# Designing a nanobody against a bacterial response regulatory domain

The target is a bacterial response regulatory domain-containing protein, possibly just one domain of it: MKKKFNILIVDDDPQIHKIIGKMLPMETYTVRSSFSGPEALLNIEKEKPDLVILDIMMPKVSGIEVCNKIKGNQATSDIMVLILSAKDAQEDRIEGLAHGADDYIAKPFHMRHLIRKIEHMLQNKNSMTVSQ

The starting binder is a nanobody (VHH) of 116 residues: QVQLQESGGGLVQAGGSLRLSCVASGRISDDYLMVWFRQAPGKERKFVAAILEGSTYYAESVKGRFTISRDNAKNTVHLQMNSLKPEDTAVYYCHSLDMPSLRRYWGKGTQVTVSS

Co-folded model of the target and the binder:
């Protein structure tokens, strides 16, 4: 069997999980769900995903905090992080990217745009620079 | 390959000003996030300010005192630091994300010391 890419969706809105799960081809992707930041961090520890789709506007624990924990830990820093944000949340996008997120997509999103973003990110997964 | 080089650090009295510069060399796209971080002795690296496509974002602790700006003609980003406080003492790092390639680069840092 061809190994599938592991995608973790982190959003407190169940409709987002349904929409994204319907959009991602099951022959290419294994999709898991977390509905809070703490749950996401536990699920990442249990099974490391290739990419996390991360809502930054979650209550209690922001997606920025989750992104920081993923990118600040050498064991998980190679996980690609795609931020979900509202269309008018430019400052939240910049903050997320500044804290290590790899790209963003605005809600609502089109199927083709989401798929292209994920493909592009996974193609670049091991292209991170080490020039420090 | 992109290389980042910071300059403009130094020793300054509280209430004074410094202007940091970060020059990006090599191949970069026009779609390029630039970020300043700082790291005080014994503390974690913290976000200071960022700029992407003319939009800016600041940490609350520096808002109103620091201004990030970009000179696209020279691939240079500046951090104007006014009303400096001793708690601003840190090594300041320039960081970039090239949005099309998703590659990240770090500078070596420049020391800022604010004396009382």
């Amino acid at each position: 069997m061809k190994k599938k890419f592991n995608i973790l969706i982190v959003d407190d809105d169940p409709q987002i999980h349904k929409i994204i799960g319907k959009m991602l081809p099951m022959e290419t992707y294994t999709v898991r769900s977390s509905f809070s930041g703490p749950e996401a961090l536990l699920n990442i520890e249990k099974e490391k995903p290739d990419l996390v789709i991360l809502d930054i506007m979650m209550p209690k624990v922001s997606g920025i905090e989750v992104c920081n924990k993923i990118k600040g830990n050498q064991a998980t820093s190679d996980i690609m992080v795609l931020i979900l944000s509202a269309k008018d949340a430019q400052e939240d996008r910049i903050e997320g990217l500044a804290h290590g997120a790899d790209d963003y997509i605005a809600k609502p999103f089109h199927m083709r745009h989401l798929i292209r973003k994920i493909e592009h990110m996974l193609q670049n997964k091991n292209s991170m620079t080490v020039s420090q | 390959q992109v290389q980042l080089q910071e300059s403009g650090g130094g020793l300054v009295q509280a209430g004074g000003s410094l202007r940091l510069s970060c020059v990006a060399s090599g191949r970069i796209s026009d779609d390029y996030l630039m970020v300043w971080f700082r790291q005080a002795p014994g503390k974690e690296r913290k976000f200071v300010a960022a700029i992407l496509e003319g939009s800016t974002y600041y940490a609350e602790s520096v808002k109103g005192r620091f201004t990030i700006s970009r000179d696209n003609a020279k691939n240079t980003v500046h951090l104007q630091m006014n009303s400096l406080k001793p708690e601003d003492t840190a090594v300041y790092y320039c960081h970039s994300l090239d949005m099309p390639s998703l590659r990240r680069y770090w500078g070596k840092g420049t020391q800022v010391t604010v004396s009382s």

The site is largely helical. The target's Ile94, Leu97 and Ala98 form a hydrophobic patch, covered by the binder's three CDR loops and its framework residue Phe47. CDR3 also reaches a target loop at Gly100 and Ala101, and a helix bearing His120, Met121 and Asn124.

All structures and binding outcomes here are computed, with no affinity measurements behind them. Numbering runs sequentially along each chain and follows no antibody scheme. Each round is compared with the reference, the best design so far.

1. What happens when CDR3 takes the substitutions P100D and R104K? Predicted binding is much weaker. In the reference, the binder's Pro100 makes a backbone hydrogen bond to target His120, while its Arg104 hydrogen-bonds to the backbone of target Leu97, Gly100 and Ala101. The variant cannot be placed reliably. Lysine keeps the charge but may be unable to bridge several backbone oxygens as arginine does, though the new aspartate could also be responsible.

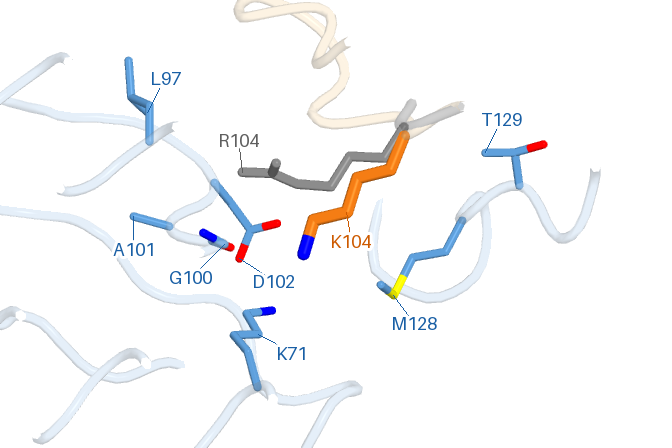
R104K, overlaid on the reference pose near target Leu97, Gly100 and Ala101, with the old side chain gray, the new one orange and target residues blue. The close-ups each come from a single predicted structure, whose polar contacts are dashed; some don't hold up in repeat predictions, and the text doesn't count them.

2. How does the design fare with Y57W and R104V? The pair is computed to be highly unfavorable. The binder's Tyr57, in CDR2, had rested against target Glu91, Ile94 and Glu95, hydrogen-bonding to the last. No dependable pose emerges, but tryptophan is bulkier and lacks the hydroxyl, and valine's side chain cannot reproduce arginine's hydrogen bonds.

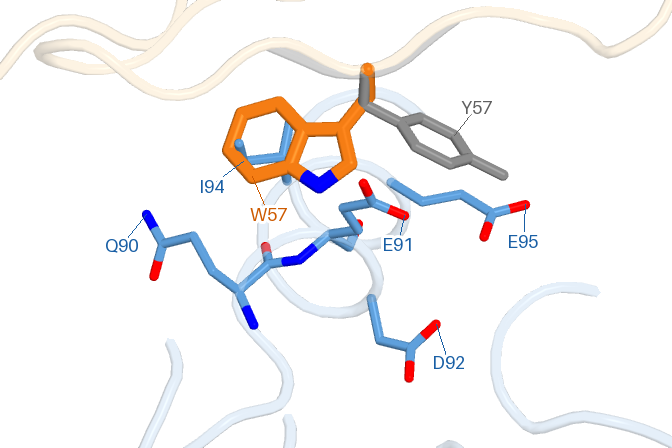
Y57W, overlaid on the reference pose beside target Glu91, Ile94 and Glu95.

3. What do S55A and R103G do? They weaken predicted binding. The binder's Ser55 had sat against target Gln90, and its Arg103 only grazed target Ser127. These modest contacts do not explain why the variant lacks a convincing pose, although glycine might make CDR3 too flexible.

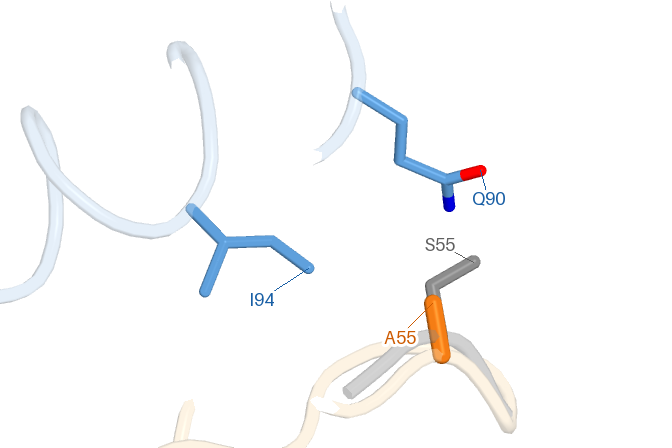
S55A beside target Gln90 and Ile94.

4. What if P100R accompanies R104K? Predicted binding falls sharply, and the binder's placement is uncertain. This repeats round 1 with the opposite charge at binder position 100. The shared lysine is therefore the natural suspect, since it replaces the arginine that held the target's loop backbone.

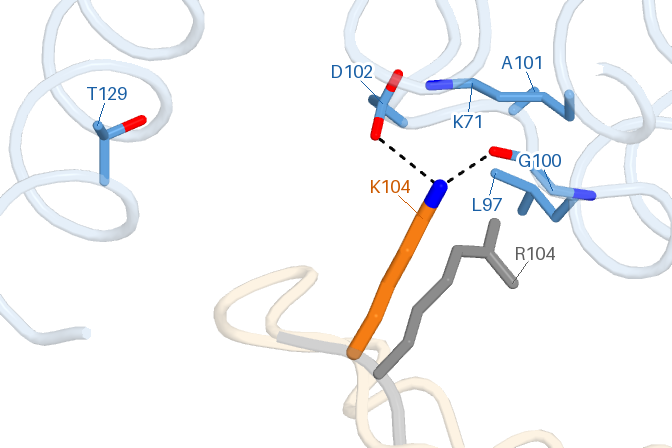
R104K near target Leu97, Gly100, Ala101 and Asp102.

5. What comes of shrinking two CDR2 residues with S55G and Y57S? Predicted binding is much stronger, and this variant becomes the reference. The binder's Gly55 only brushes target Gln90 and Ile94. Its Ser57 still meets target Glu91 and Ile94 but gives up tyrosine's contact and hydrogen bond with Glu95. Lost contacts alone do not explain a gain; perhaps smaller residues let CDR2 settle more comfortably against the helix. Either substitution could be responsible.

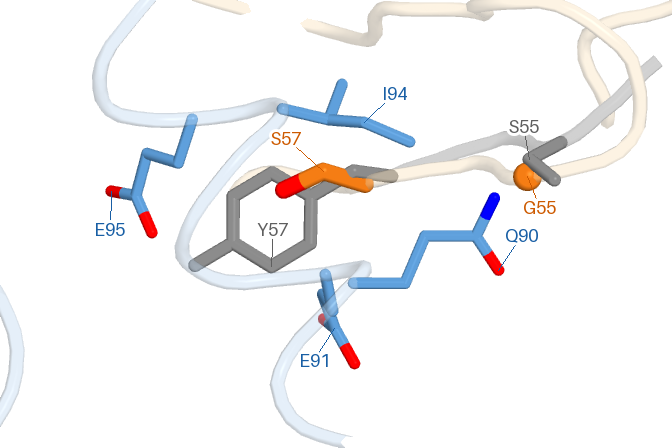
Y57S and S55G facing target Gln90, Glu91, Ile94 and Glu95.

6. How does this reference respond to G55P and R104S? The computed effect is strongly unfavorable, with no trustworthy pose. Proline restricts the binder's backbone where glycine had lightly touched target Gln90 and Ile94. Serine is probably too short to reach the target backbone that Arg104 bonded to.

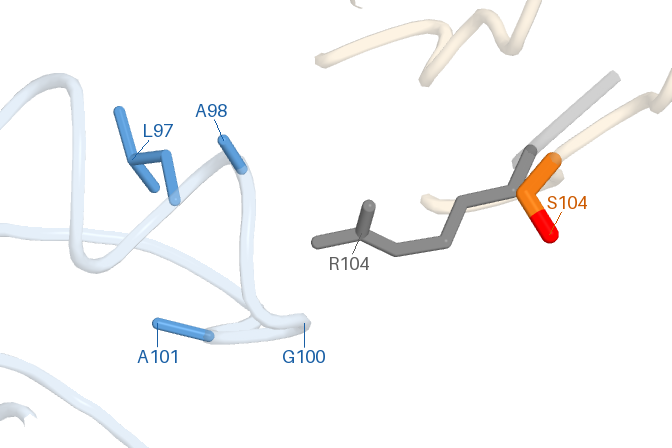
R104S near target Leu97, Ala98, Gly100 and Ala101.

7. Do L97A and R104V change anything? Yes, predicted binding is far weaker. The binder's Leu97 had only skimmed target Leu97, Ala101 and Asp102, and neither Ala97 nor Val104 keeps a stable contact. Elsewhere in CDR3, Met99 leaves target Asp103 and Tyr104, while Leu102 loses target His120 and picks up Asp102. This suggests that the replaced residues help position the whole loop.

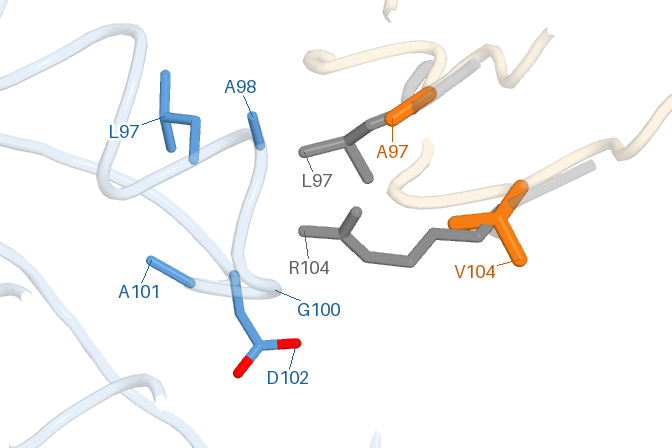
R104V and L97A opposite target Leu97, Gly100, Ala101 and Asp102.

8. What about V35F with L97P? Modelled binding drops steeply, and no reliable complex emerges. The binder's Val35 had fitted against target Ala98, where a phenyl ring may be crowded. Proline at binder position 97 replaces a residue with only faint contacts, but could distort the base of CDR3.

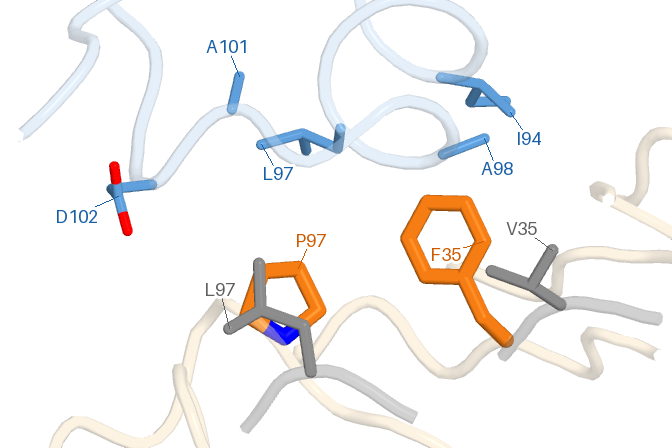
V35F and L97P near target Ile94, Leu97, Ala98 and Ala101.

9. Where do S57A and L102Y lead? Predicted binding is stronger, and both are carried forward. The binder's Ala57 stays on target Ile94 and trades Glu91 for Glu95. Its Tyr102 keeps leucine's contacts with target His120, Met121 and Asn124, adds Met80, Asp102 and Asp103, and hydrogen-bonds to Asp103 and His120. A ring tipped with a hydroxyl plausibly suits this partly greasy, partly polar surface, though the alanine may contribute too.

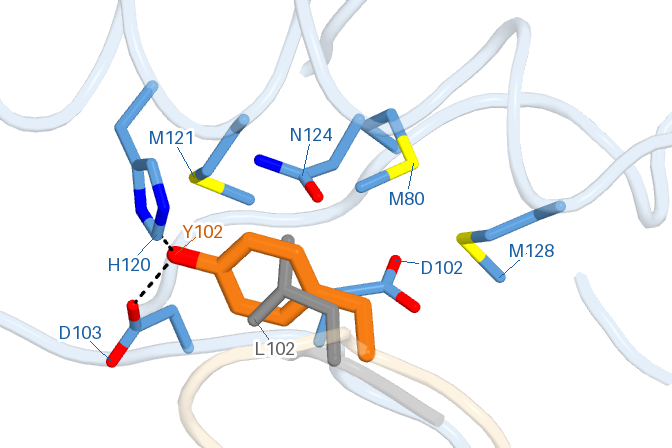
L102Y among target Met80, Asp103, His120, Met121 and Asn124.

10. What is the effect of two serines, P100S and R104S? They are computed to be very unfavorable. The binder's Ser100 only grazes target His120, without proline's backbone hydrogen bond, and its Ser104 finds no lasting partner. CDR3 thus loses hydrogen bonds at two separate parts of the site, a likely reason for the drop.

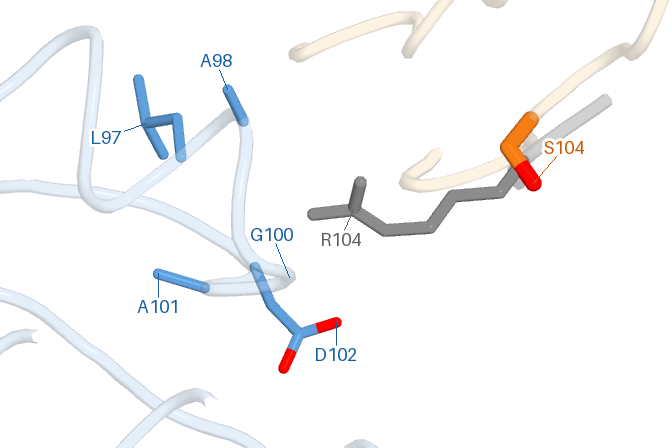
R104S beside target Leu97, Gly100, Ala101 and Asp102.

11. How do the aromatic substitutions V35W and L52Y play out? Predicted binding is much weaker. The binder's Trp35 adds target Leu97 to its Ala98 contact, and its Tyr52 adds target Gln90 to Ile94. However, binder Phe47 loses its hold on target Glu95, Ala98 and His99. The extra bulk seems to buy local contacts at the expense of a neighbor's packing.

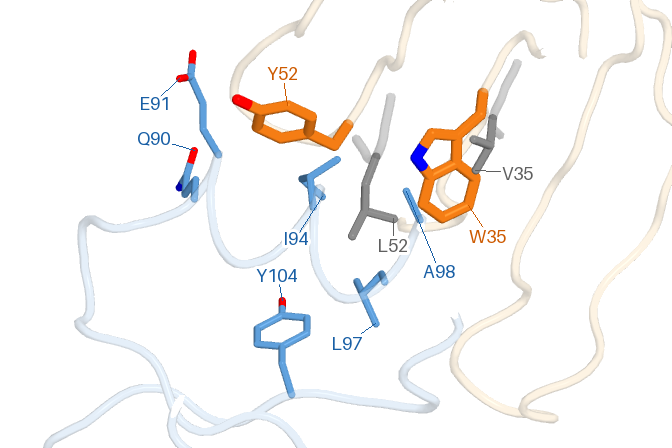
L52Y and V35W facing target Gln90, Ile94, Leu97 and Ala98.

12. What follows from P100L and R104I? The pair is computed to be unfavorable. The binder's Leu100 preserves the backbone hydrogen bond to target His120, so that bond does not require proline. Its Ile104 rests on target Val130 in place of arginine's bonds to Leu97, Gly100 and Ala101, and that hydrophobic contact appears to be incomplete compensation.

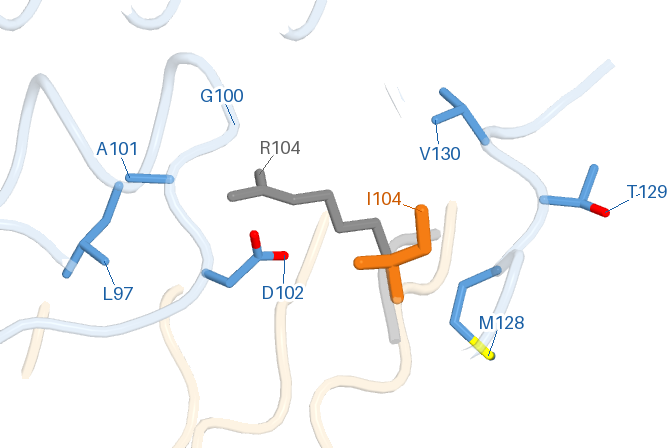
R104I with target Leu97, Gly100, Ala101 and Val130.

13. How do L33V and Y102K compare with the reference? Their predicted binding is far weaker. The binder's Val33 keeps target Leu97 but loses Ala98. Its Lys102 forms a salt bridge with target Asp103 and a hydrogen bond to the backbone of Asp102, yet leaves Met80, His120 and Met121. Binder Leu97 also settles against target Leu97. These gains apparently cannot repay the packing lost at the two substituted positions.

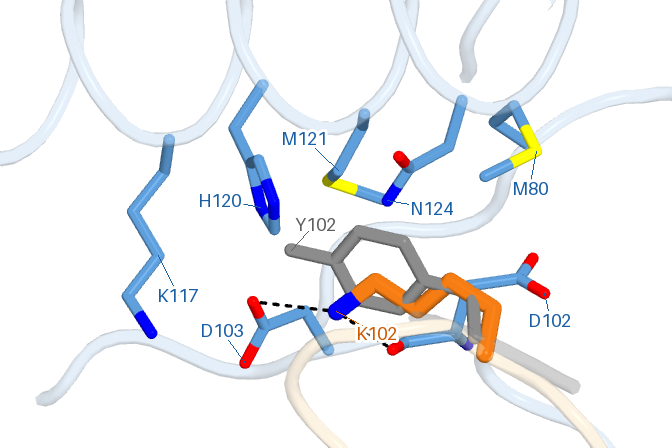
Y102K among target Met80, Asp102, Asp103, His120 and Met121.

14. What happens with L33W and L52Y? Computed binding weakens greatly, and the variant has no well-defined pose. The binder's two leucines had covered target Ile94, Leu97 and Ala98. As in round 11, large rings may crowd this patch, although both rounds include L52Y, so the tryptophans cannot be judged separately.

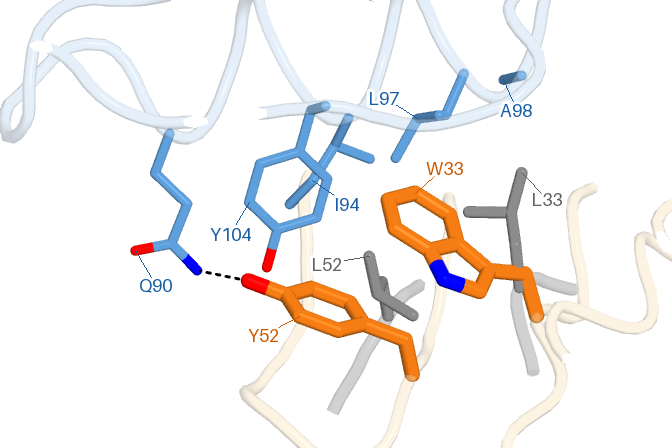
L33W and L52Y near target Ile94, Leu97 and Ala98.

15. What do L97N and Y102M bring? Predicted binding is weaker. The binder's Asn97 only brushes target Ala101. Its Met102 retains target Met80, Asp102 and Asn124 but lacks tyrosine's hydrogen bonds and its packing against Asp103, His120 and Met121. Binder Arg104 gains a salt bridge to target Asp102 while losing its bond to Leu97 and its packing on Gly100, so the cost may be spread across CDR3.

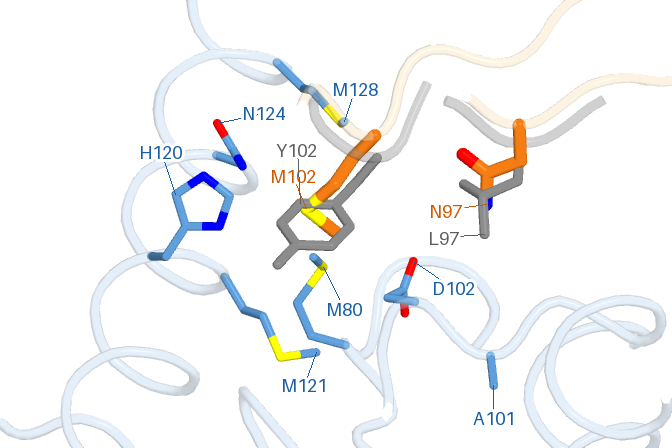
Y102M and L97N with target Met80, Ala101, Asp102, His120 and Asn124.

16. What results from P100R and S101N? The pair is computed to be favorable and joins the reference. The binder's Arg100 keeps the backbone hydrogen bond to target His120, and its Asn101 grazes target Asn124 and Met128 just as serine did. These unchanged contacts do not explain the gain. Arginine is evidently acceptable at position 100 here, which adds to the suspicion of R104K in round 4.

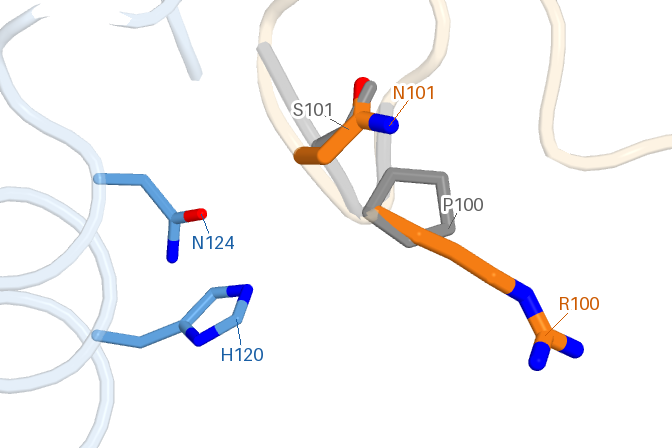
P100R and S101N beside target His120 and Asn124.

17. How does the interface take A50D and M99L? Predicted binding is much weaker, with no credible placement. The binder's Ala50 had lain at the edge of contact with target Ile94 and Ala98, where aspartate could bury a charge in hydrophobic surroundings. Its Met99 had spanned target Leu97, Asp103 and Tyr104, a reach that branched leucine may not match.

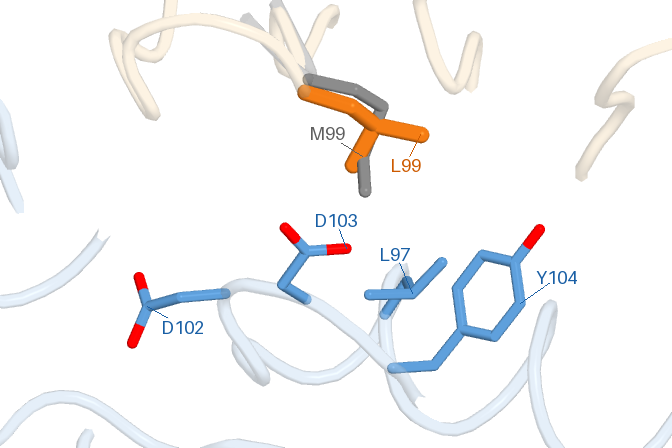
M99L, overlaid on the reference pose near target Leu97, Asp103 and Tyr104.

18. What if A50L is paired with Y102S? The combination is computed to be highly unfavorable, and its pose is unresolved. Leucine may be too large for the space binder Ala50 occupies beside target Ile94 and Ala98. Serine keeps a hydroxyl but lacks the ring with which binder Tyr102 stretched across target Met80, Asp103 and His120.

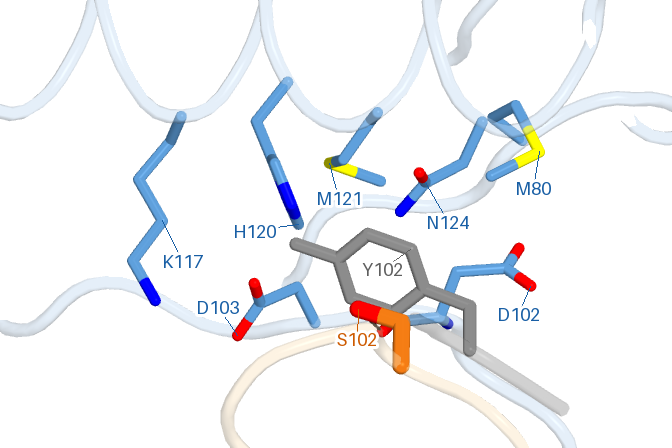
Y102S among target Met80, Asp103, His120, Met121 and Asn124.

The best design overall is the reference from round 16: QVQLQESGGGLVQAGGSLRLSCVASGRISDDYLMVWFRQAPGKERKFVAAILEGGTAYAESVKGRFTISRDNAKNTVHLQMNSLKPEDTAVYYCHSLDMRNYRRYWGKGTQVTVSS

It carries S55G, Y57A (by way of serine), P100R, S101N and L102Y. Its predicted binding is much stronger than the starting design's, and its interface is modelled with confidence, including a salt bridge from binder framework residue Lys63 to target Glu91.

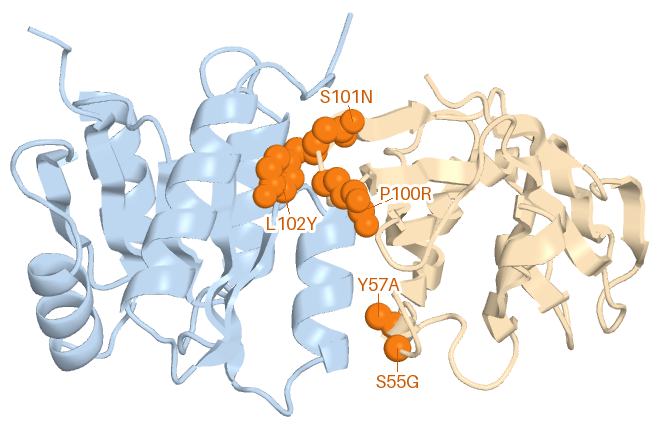
The final complex, with the target pale blue, the binder pale orange and side chains that differ from the start as orange spheres.

So what does this target want from a binder? In CDR3, the predictions favor arginine at position 104 to hydrogen-bond with the backbone of target Leu97, Gly100 and Ala101. Every variant that replaces it has weaker predicted binding, though each also carries a second substitution. They favor tyrosine at 102, combining broad packing with a hydrogen bond to target Asp103, over the variants bearing leucine, lysine, methionine or serine. The binder's flexible Met99 is worth keeping, while position 100 can make its backbone bond to target His120 with several different side chains.

Over the target's Ile94, Leu97 and Ala98, the predictions favor moderately sized hydrophobic residues at binder Leu33, Val35 and Leu52, with room for Phe47 beside them and small residues at 50, 55 and 57. With the caution that all substitutions come in pairs, they argue against large aromatics at 33, 35 and 52, charge or bulk at 50, proline at 55 or 97, and glycine at 103.